A single tryptophan lay among the aspartates and glutamates of a largely helical site on the TY-Chap C-terminal domain-containing protein from Gordonia, the target of this series of antibody Fv variants. All structures were modelled, and every effect on binding was predicted by evaluating those models, not measured.

Target sequence: MRHTQHADGAMNHLTTGRPTRADDAGLHDAPTGAARAISWFRTELEQLATLDAEAIARVLDSSRTDHAAMLSVIADCLDEAYEFDAEADEASIRGDDEHAQFCRQESAAWRATVTVLRIADTRLRGDPSSTRHIA

Starting antibody: VH: QVQLVQSGAEVKKPGASVKVSCKASGYSFLYHRMHWVRQAPGQGLEWMGRIDMILRTIKYAPRLQDRVTMTRDTSTSTVYMELSSLRSEDTAVYYCARDDDEGAIAYWGQGTTVTVSS VL: DVVMTQSPLSLPVTLGQPASISCKSSQSLLHRDGNTKLHWFQQRPGQSPRRLIYKVSNRSSGVPDRFSGSGSGTDFTLKISRVEAEDVGVYYCMQDRRLPDTFGQGTRLEIK

The two are predicted to dock like this:
């Protein structure tokens, strides 16, 4: 098993050397510290393969200063998931199970994107004053 | 106030390309999607696609996806639609249109007439 | 694609009388977000389209209350309670529940 599986450090150890940190690197909450939190959210979003790198950078920049913009982006990401759900349903009806499964996987990735964005919105918007004093 | 100001009329030959611009003002450009809709002479409205400014996702009408490209320039608050391999059937008025906070098309540009003739 | 079918396609109306325009979709327009994604536009002669109604029954700002929308599922209606001269034009229904967005063929309203 290669290291390209992220998030979970419980494996198979011939050549794959996962980090042995106490943290579960998978889907746990963002770390403290604004700079580390932004880097962590960027990594999580990149792994989902939904938003591209420029979109991720813009979204995370917006999350610090503009809650309404983040809510709009979250709504748009949900629209993507809903479109894949609809395509999956249509594909299942016509018996194209391979395409239906692909669409369900895409929908799940967009929903996971929404989950990460909601966490980022909460953590980055509400945190700047407390984390800047650490430095 | 929301304003969408489009580039001027174009006359093109079959096989050419056209690029129509739509300059937006009076709102936060990044937070709304922009659509393109066309209307052939004496005909109804045809949705061509939309571009999402922050997500950068673009959705094209399947009938046009091989020939249409939508782009945006955030520094000038301008959206572009380029249609290639023009045919006489592409003669139409081309509109940009912005959605509103309810997520539905609400504000329309003045239209750009594109005429394709030999 | 979701097919949107309007009737009638031509609607001559006497000034001051009511008008009614039907729009039928080939699929339910009820979205998973709880909204029904059906909208109405008016295009006066020589002008860009203007939104009248969004999400079945909500009037856009500046639209007179003589315009109303109703319906559910696949069957929708735009009503004008008393037609005025300024109401001449083509009326379109549109759905954005499922990509691609699609319009009805249009209903031309004329004063007879």
């Amino acid at each position: 098993m290669r290291h390209t599986q992220h998030a979970d450090g419980a494996m198979n150890h011939l050549t794959t050397g996962r980090p042995t940190r106490a943290d579960d690197a998978g889907l746990h909450d963002a770390p403290t510290g604004a700079a580390r939190a932004i880097s962590w959210f960027r990594t999580e979003l990149e792994q989902l393969a939904t938003l591209d790198a420029e979109a991720i950078a813009r979204v995370l920049d917006s999350s610090r200063t503009d809650h309404a913009a983040m809510l709009s982006v979250i709504a748009d990401c949900l629209d993507e998931a809903y479109e894949f759900d609809a395509e999956a349903d249509e594909a299942s009806i016509r018996g194209d199970d391979e395409h239906a499964q692909f669409c369900r996987q895409e929908s799940a990735a967009w929903r996971a994107t929404v989950t990460v964005l909601r966490i980022a919105d909460t953590r980055l918007r509400g945190d700047p004053s407390s984390t800047r004093h650490i430095a | 106030q929301v304003q969408l100001v489009q580039s001027g009329a174009e006359v093109k030959k079959p096989g050419a390309s056209v690029k129509v611009s739509c300059k937006a003002s009076g709102y936060s450009f990044l937070y709304h999607r922009m659509h393109w809709v066309r209307q052939a002479p004496g005909q109804g409205l045809e949705w061509m696609g939309r571009i999402d400014m922050i997500l950068r996702t673009i959705k094209y009408a399947p009938r046009l996806q091989d020939r249409v490209t939508m782009t945006r320039d955030t520094s000038t608050s301008t959206v572009y639609m380029e249609l290639s391999s023009l045919r006489s059937e592409d003669t139409a008025v081309y509109y940009c249109a912005r959605d509103d906070d309810e997520g539905a098309i609400a504000y329309w540009g003045q239209g750009t007439t594109v005429t394709v003739s030999s | 694609d979701v097919v949107m079918t309007q009737s009638p396609l031509s609607l001559p109306v006497t000034l001051g009388q009511p008008a009614s325009i039907s729009c039928k979709s080939s699929q339910s327009l009820l979205h998973r977000d709880g909204n029904t994604k059906l909208h109405w536009f008016q295009q006066r002669p020589g002008q860009s389209p203007r939104r009248l109604i969004y999400k079945v029954s909500n009037r856009s700002s500046g639209v007179p209350d003589r315009f109303s929308g109703s319906g559910s599922g696949t069957d929708f209606t735009l009503k004008i309670s008393r037609v005025e001269a300024e109401d001449v034009g083509v009326y379109y229904c549109m759905q954005d529940r499922r990509l691609p967005d699609t319009f009805g063929q249009g209903t031309r309203l004329e004063i007879k």

Residues are numbered sequentially along each chain, not by an antibody scheme. In the starting model, heavy-chain Leu55 rested against that tryptophan, Trp110, and the target's Leu51, Asp76 and Cys77. Heavy-chain Arg33, Arg56 and Lys59 and light-chain Arg32 and Arg98 formed salt bridges to the target. Each step was made on the best design so far, called the template, and compared with it.

## Step 1: Light-chain 32

With tyrosine in place of light-chain Arg32, in CDR-L1, predicted binding was greatly improved. The arginine had paired with the target's Asp85 and Asp89 but lay near its Arg111. In a shifted pose, tyrosine kept the packing against target Tyr82 and Asp85, added Ala86, and hydrogen-bonded to Asp89 and the backbone of Asp85 and Ala86. A neutral ring with a hydroxyl probably served these partners without repelling Arg111. This variant became the template.

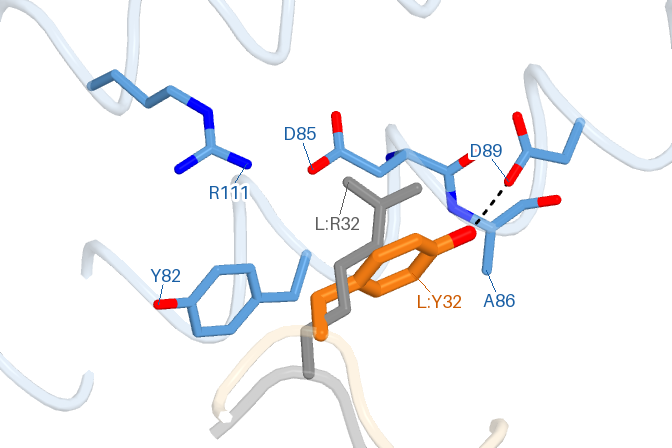
Light-chain Arg32 (old, gray) and Tyr32 (new, orange) with target Tyr82, Asp85, Ala86, Asp89 and Arg111 (blue). These views use one predicted model apiece and draw its polar contacts as dashes; a bond that most other predictions lack is treated as absent in the text.

## Step 2: Heavy-chain 55

Tyrosine in place of heavy-chain Leu55, in CDR-H2, scored far below the template. Leucine had lain against target Asp76 and Cys77. The variant could not be placed reliably, so crowding by the larger ring was only a possible explanation.

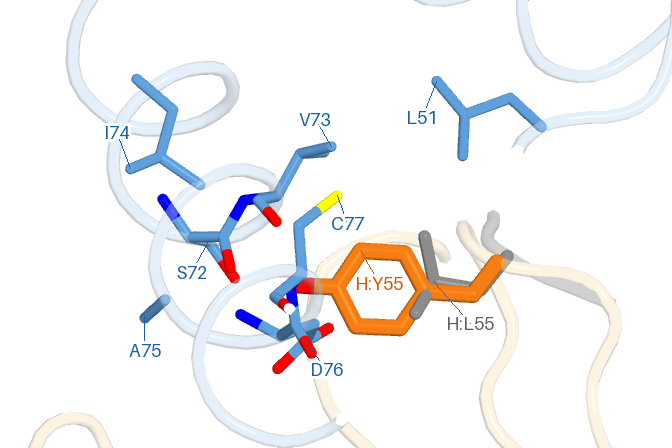
Tyrosine in place of heavy-chain Leu55, overlaid on the template pose near target Leu51, Val73, Asp76 and Cys77.

## Step 3: Heavy-chain 50

Histidine in place of heavy-chain Arg50, in CDR-H2, left predicted binding essentially unchanged. Arginine had only grazed target Glu80, and histidine made no lasting contact in the shifted pose. There was apparently little to lose, and the template kept its arginine.

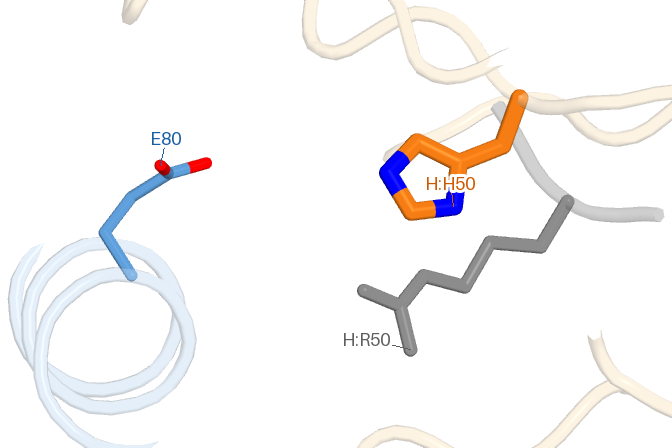
Histidine in place of heavy-chain Arg50, with target Glu80.

## Step 4: Light-chain 32 and 98

Two light-chain swaps, arginine in place of Tyr32 and glutamine in place of Arg98, together ranked far lower. Position 32 traded its packing and hydrogen bonds for a salt bridge to target Asp85. Arg98, in CDR-L3, had paired with target Glu83, Glu87 and Glu90 and leaned on Ala86, whereas glutamine found no stable partner. The pose moved and the heavy chain gained contacts, but these did not compensate.

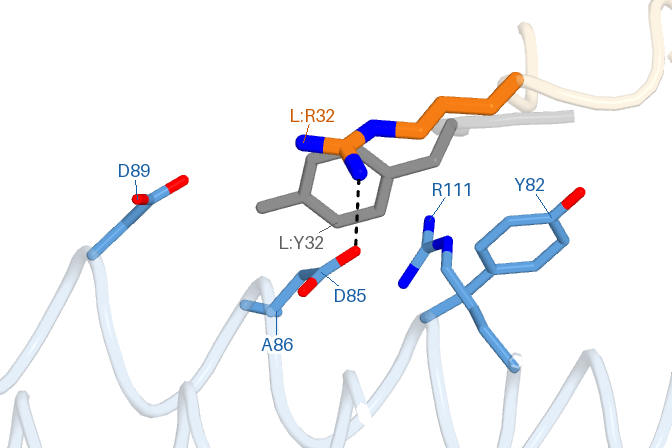
Arginine in place of light-chain Tyr32, with target Tyr82, Asp85, Asp89 and Arg111.

## Step 5: Heavy-chain 31 and light-chain 99

Threonine in place of heavy-chain Tyr31, with histidine in place of light-chain Leu99, was expected to hurt. Tyr31, in CDR-H1, had packed against target Ala69 and made a backbone hydrogen bond to Ser72, which threonine merely brushed. In CDR-L3, leucine's packing against target Glu83 gave way to a backbone hydrogen bond. Lost packing may have mattered, but the pose shifted and neither swap was tested alone.

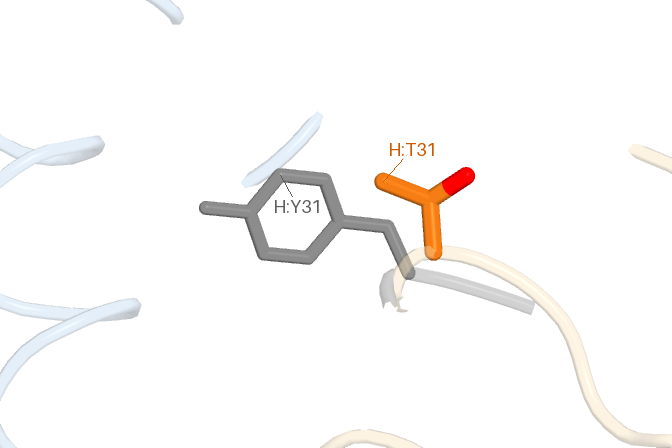
Threonine in place of heavy-chain Tyr31, with the template overlaid on the new pose and no target residue near enough to draw.

## Step 6: Heavy-chain 59 and light-chain 98

Histidine in place of heavy-chain Lys59 and tryptophan in place of light-chain Arg98 were predicted to destabilize the complex severely. Lys59, in CDR-H2, had paired with target Glu80, and Arg98 with the glutamates farther along the helix. No dependable pose emerged, plausibly because both swaps withdrew positive charge from an acidic surface.

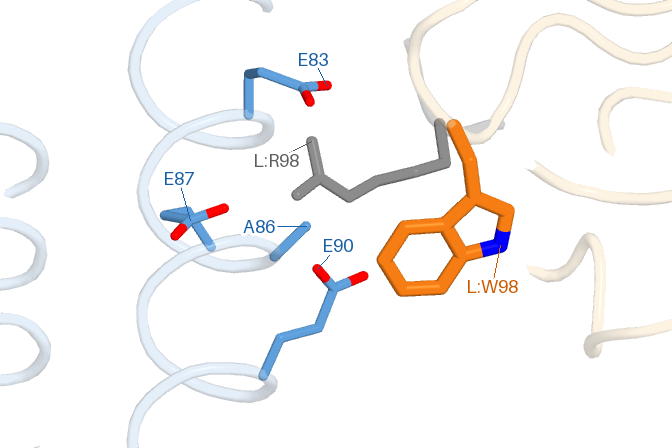
Tryptophan in place of light-chain Arg98, overlaid on the template pose near target Glu83, Ala86, Glu87 and Glu90.

## Step 7: Heavy-chain 31 and light-chain 32

A variant with lysine in place of heavy-chain Tyr31 and asparagine in place of light-chain Tyr32 scored far below the template. Its position on the target was uncertain. The tyrosines had covered target Ala69 at one end of the site and Tyr82, Asp85 and Ala86 at the other, and the replacements may have lacked the broad surface to do so.

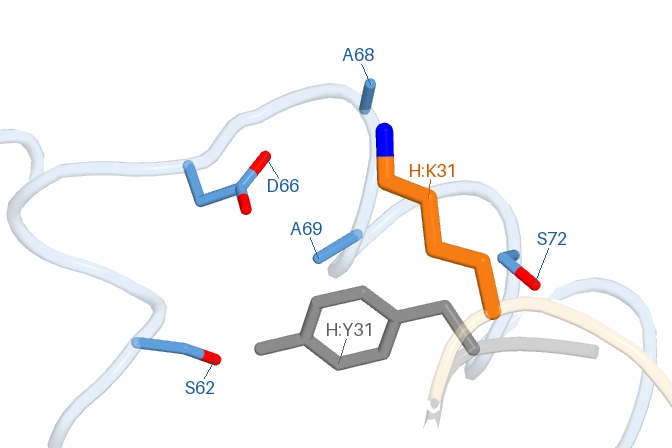
Lysine in place of heavy-chain Tyr31, overlaid on the template pose near target Asp66, Ala68, Ala69 and Ser72.

## Step 8: Light-chain 98

Predicted binding was reduced by serine in place of light-chain Arg98. The short, neutral side chain gave up the salt bridges to target Glu83, Glu87 and Glu90. Heavy-chain Arg50 picked up Glu83 as the pose shifted, without restoring the ranking. This lone swap suggested that Arg98 contributed in its own right.

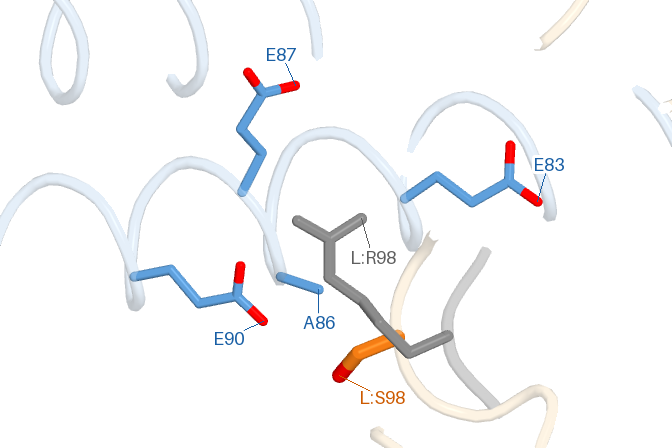
Serine in place of light-chain Arg98, with target Glu83, Ala86, Glu87 and Glu90.

## Step 9: Heavy-chain 55

Arginine in place of heavy-chain Leu55 ranked far lower and yielded no trustworthy pose. Although leucine had touched the target's acidic Asp76, its surroundings also included Leu51, Val73, Cys77 and Trp110. A long, charged side chain probably suited that mostly nonpolar patch poorly.

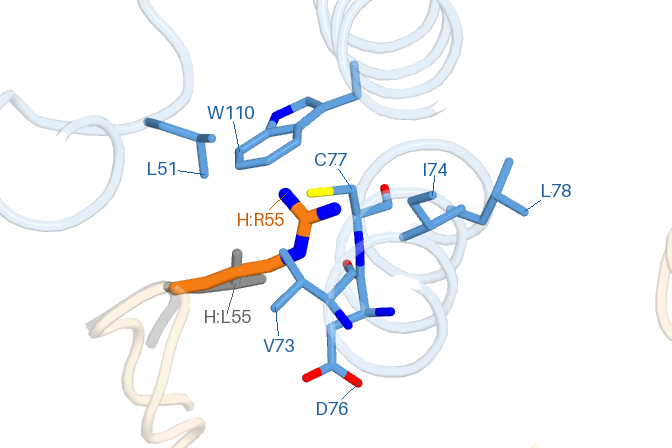
Arginine in place of heavy-chain Leu55, overlaid on the template pose near target Leu51, Asp76, Cys77 and Trp110.

## Step 10: Heavy-chain 31 and light-chain 98

Glycine in place of heavy-chain Tyr31, combined with lysine in place of light-chain Arg98, was expected to hurt badly. Glycine removed the ring beside target Ala69, while lysine kept the charge facing the glutamates but lacked arginine's broad guanidinium group. The pose was unresolved, and the cost could not be assigned to either swap.

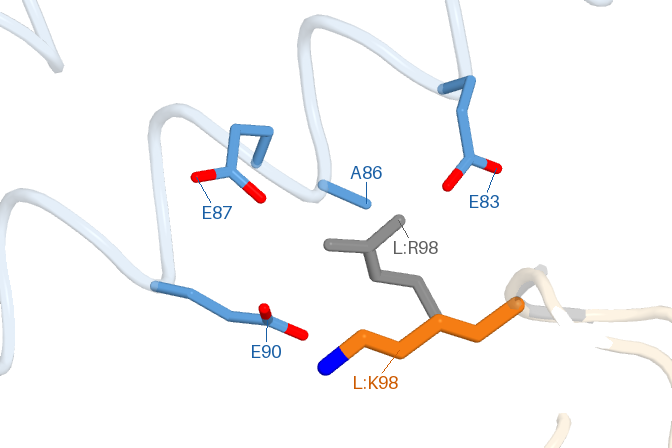
Lysine in place of light-chain Arg98, overlaid on the template pose near target Glu83, Glu87 and Glu90.

## Step 11: Heavy-chain 103

Arginine in place of heavy-chain Gly103, in CDR-H3, was predicted to stabilize the complex. Where glycine had made no consistent contact, arginine packed against target Ala75 and Asp76 and formed salt bridges with Asp76 and Asp79. Heavy-chain Leu55 also regained target Trp110. The benefit likely came from bringing a positive charge to the aspartates from an unused position. The swap joined light-chain Tyr32 in the template.

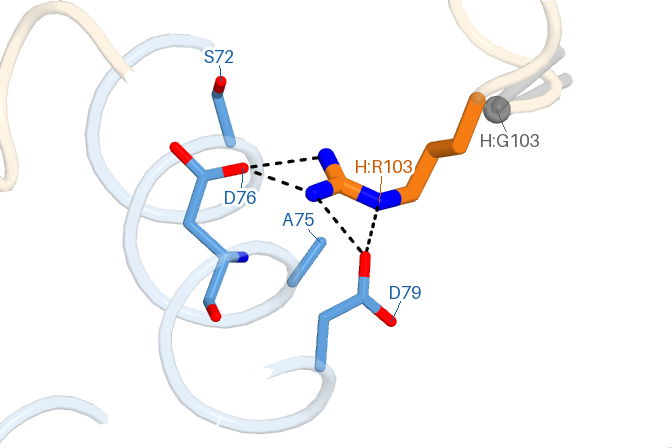
Arginine in place of heavy-chain Gly103, with target Ser72, Ala75, Asp76 and Asp79.

## Step 12: Heavy-chain 55

With aspartate in place of heavy-chain Leu55, predicted binding was sharply reduced. In the template, leucine nestled against target Leu51, Asp76 and Trp110. The variant gave no reliable model, but a carboxylate there would presumably have been costly to bury and repelled by Asp76.

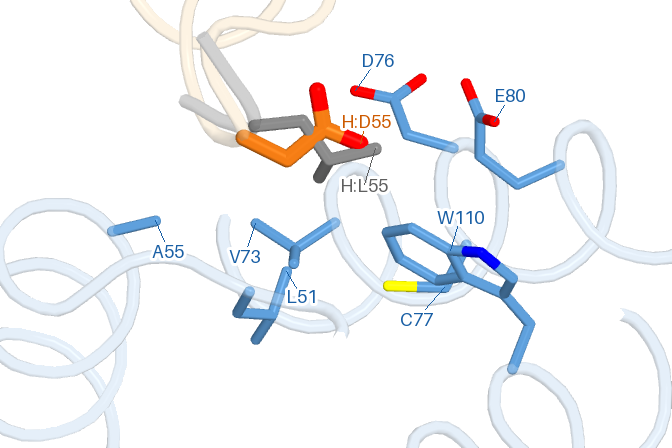
Aspartate in place of heavy-chain Leu55, overlaid on the template pose near target Leu51, Asp76 and Trp110.

## Step 13: Heavy-chain 56 and 57

Lysine in place of heavy-chain Arg56 and leucine in place of heavy-chain Thr57, both in CDR-H2, together scored above the template. Arginine's salt bridges to the target's Asp52 and Glu54 were lost, and lysine lay along its Arg58 instead. Threonine had scarcely reached target Glu80, whereas leucine packed against Asp76, Glu80 and Trp110. Heavy-chain Ile54 also gained a backbone hydrogen bond to target Arg58. The added packing may have outweighed the lost ion pairs, though neither swap was isolated. Both were carried forward.

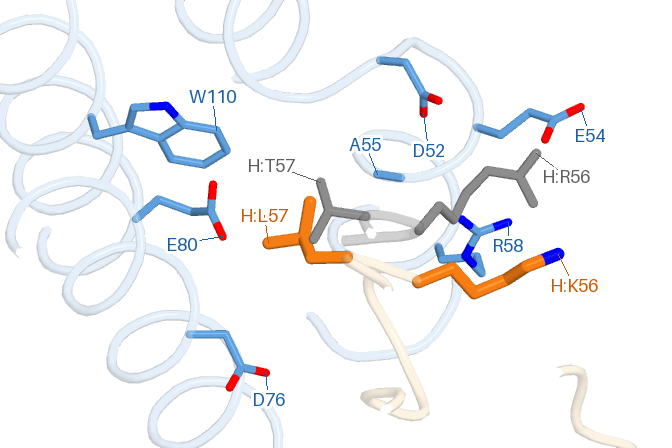
Lysine and leucine in place of heavy-chain Arg56 and Thr57, with target Asp52, Glu54, Arg58, Asp76, Glu80 and Trp110.

## Step 14: Heavy-chain 52 and 55

Arginine in place of heavy-chain Asp52, with aspartate in place of heavy-chain Leu55, ranked far lower. Arginine removed a like-charge pairing with target Asp76 and still touched it, but formed no salt bridge. Position 55 lost its packing against target Leu51 and Val73 and its backbone hydrogen bond to Arg58. Given step 12, the aspartate could have explained the fall, leaving arginine's own effect unknown.

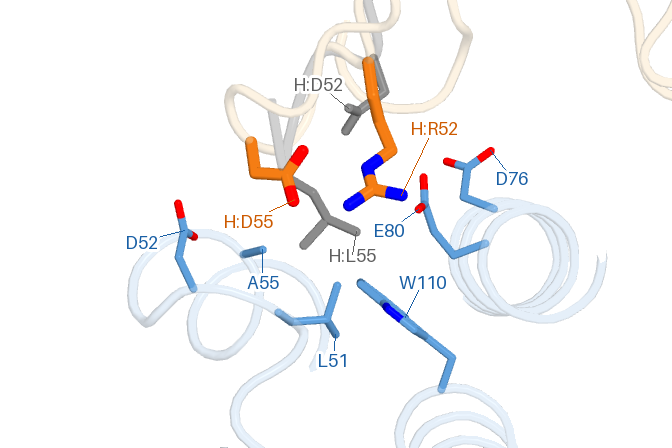
Arginine and aspartate in place of heavy-chain Asp52 and Leu55, with the template overlaid on the new pose near target Leu51, Ala55 and Asp76.

## Step 15: Heavy-chain 55 and light-chain 27

Phenylalanine in place of heavy-chain Leu55 and histidine in place of light-chain Gln27 were predicted to destabilize the complex greatly. The ring kept target Leu51 and Val73 and added Asp76, Cys77 and Trp110, but heavy-chain positions 54 and 55 lost their backbone hydrogen bonds to target Arg58. In CDR-L1, histidine lost only a faint contact with target Glu90. The ring's bulk may have displaced CDR-H2, although the paired swaps left this uncertain.

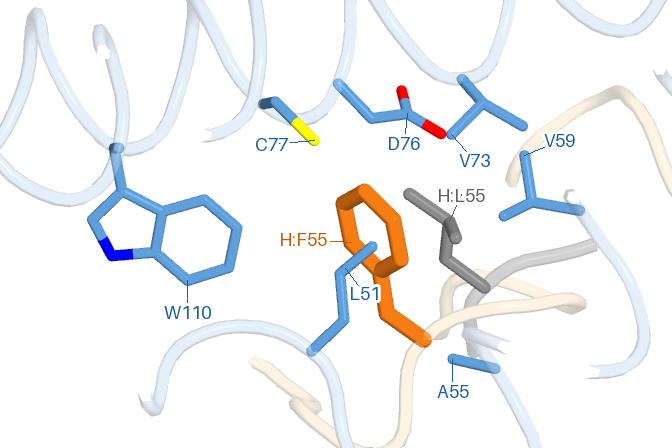
Phenylalanine in place of heavy-chain Leu55, with target Leu51, Val73, Asp76, Cys77 and Trp110.

## Step 16: Light-chain 98

Glycine in place of light-chain Arg98 scored below the template. The position lost its salt bridges and its packing against target Ala86, and neighbouring light-chain Leu99 lost a backbone hydrogen bond to target Glu83. Heavy-chain Arg50 and Lys59 paired with Glu83 instead, apparently an incomplete substitute.

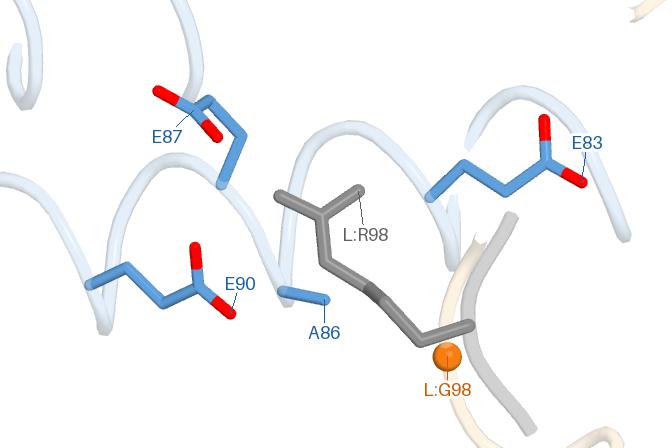
Glycine in place of light-chain Arg98, with target Glu83, Ala86, Glu87 and Glu90.

## What the predictions favored

The template from step 13 ranked highest, far above the start, and carried light-chain Tyr32 and heavy-chain Lys56, Leu57 and Arg103. Its interface was modelled with confidence.

Final antibody: VH: QVQLVQSGAEVKKPGASVKVSCKASGYSFLYHRMHWVRQAPGQGLEWMGRIDMILKLIKYAPRLQDRVTMTRDTSTSTVYMELSSLRSEDTAVYYCARDDDERAIAYWGQGTTVTVSS VL: DVVMTQSPLSLPVTLGQPASISCKSSQSLLHYDGNTKLHWFQQRPGQSPRRLIYKVSNRSSGVPDRFSGSGSGTDFTLKISRVEAEDVGVYYCMQDRRLPDTFGQGTRLEIK

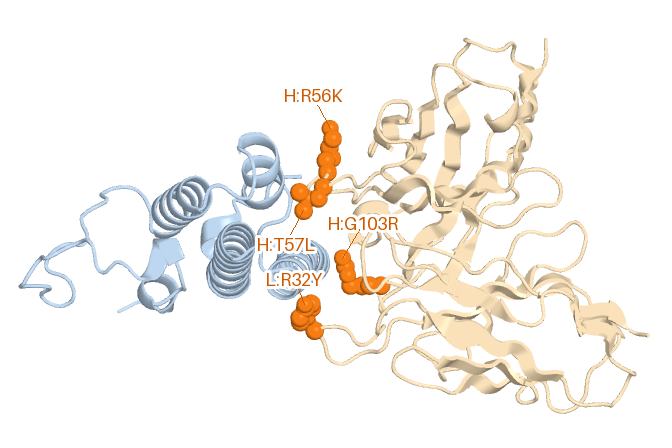
The whole final complex, with the target pale blue, the antibody pale orange and side chains that differ from the start as orange spheres.

Along the acidic helix, the predictions favored long, positive side chains: heavy-chain Arg103 at target Asp76 and Asp79, and light-chain Arg98 at Glu83, Glu87 and Glu90. Heavy-chain Arg33 and Lys59 added salt bridges, and heavy-chain Tyr31 covered target Ala69, though none of these three was varied alone. Near target Arg111, a neutral, hydrogen-bonding tyrosine was preferred to arginine at light-chain position 32.

At the target's nonpolar patch of Leu51, Val73 and Trp110, the models favored medium-sized aliphatic side chains: heavy-chain Leu55 and, in combination with Lys56, Leu57. The changes to avoid were charge or aromatic bulk at heavy-chain 55, a short neutral residue at light-chain 98, and the joint loss of the two contacting tyrosines.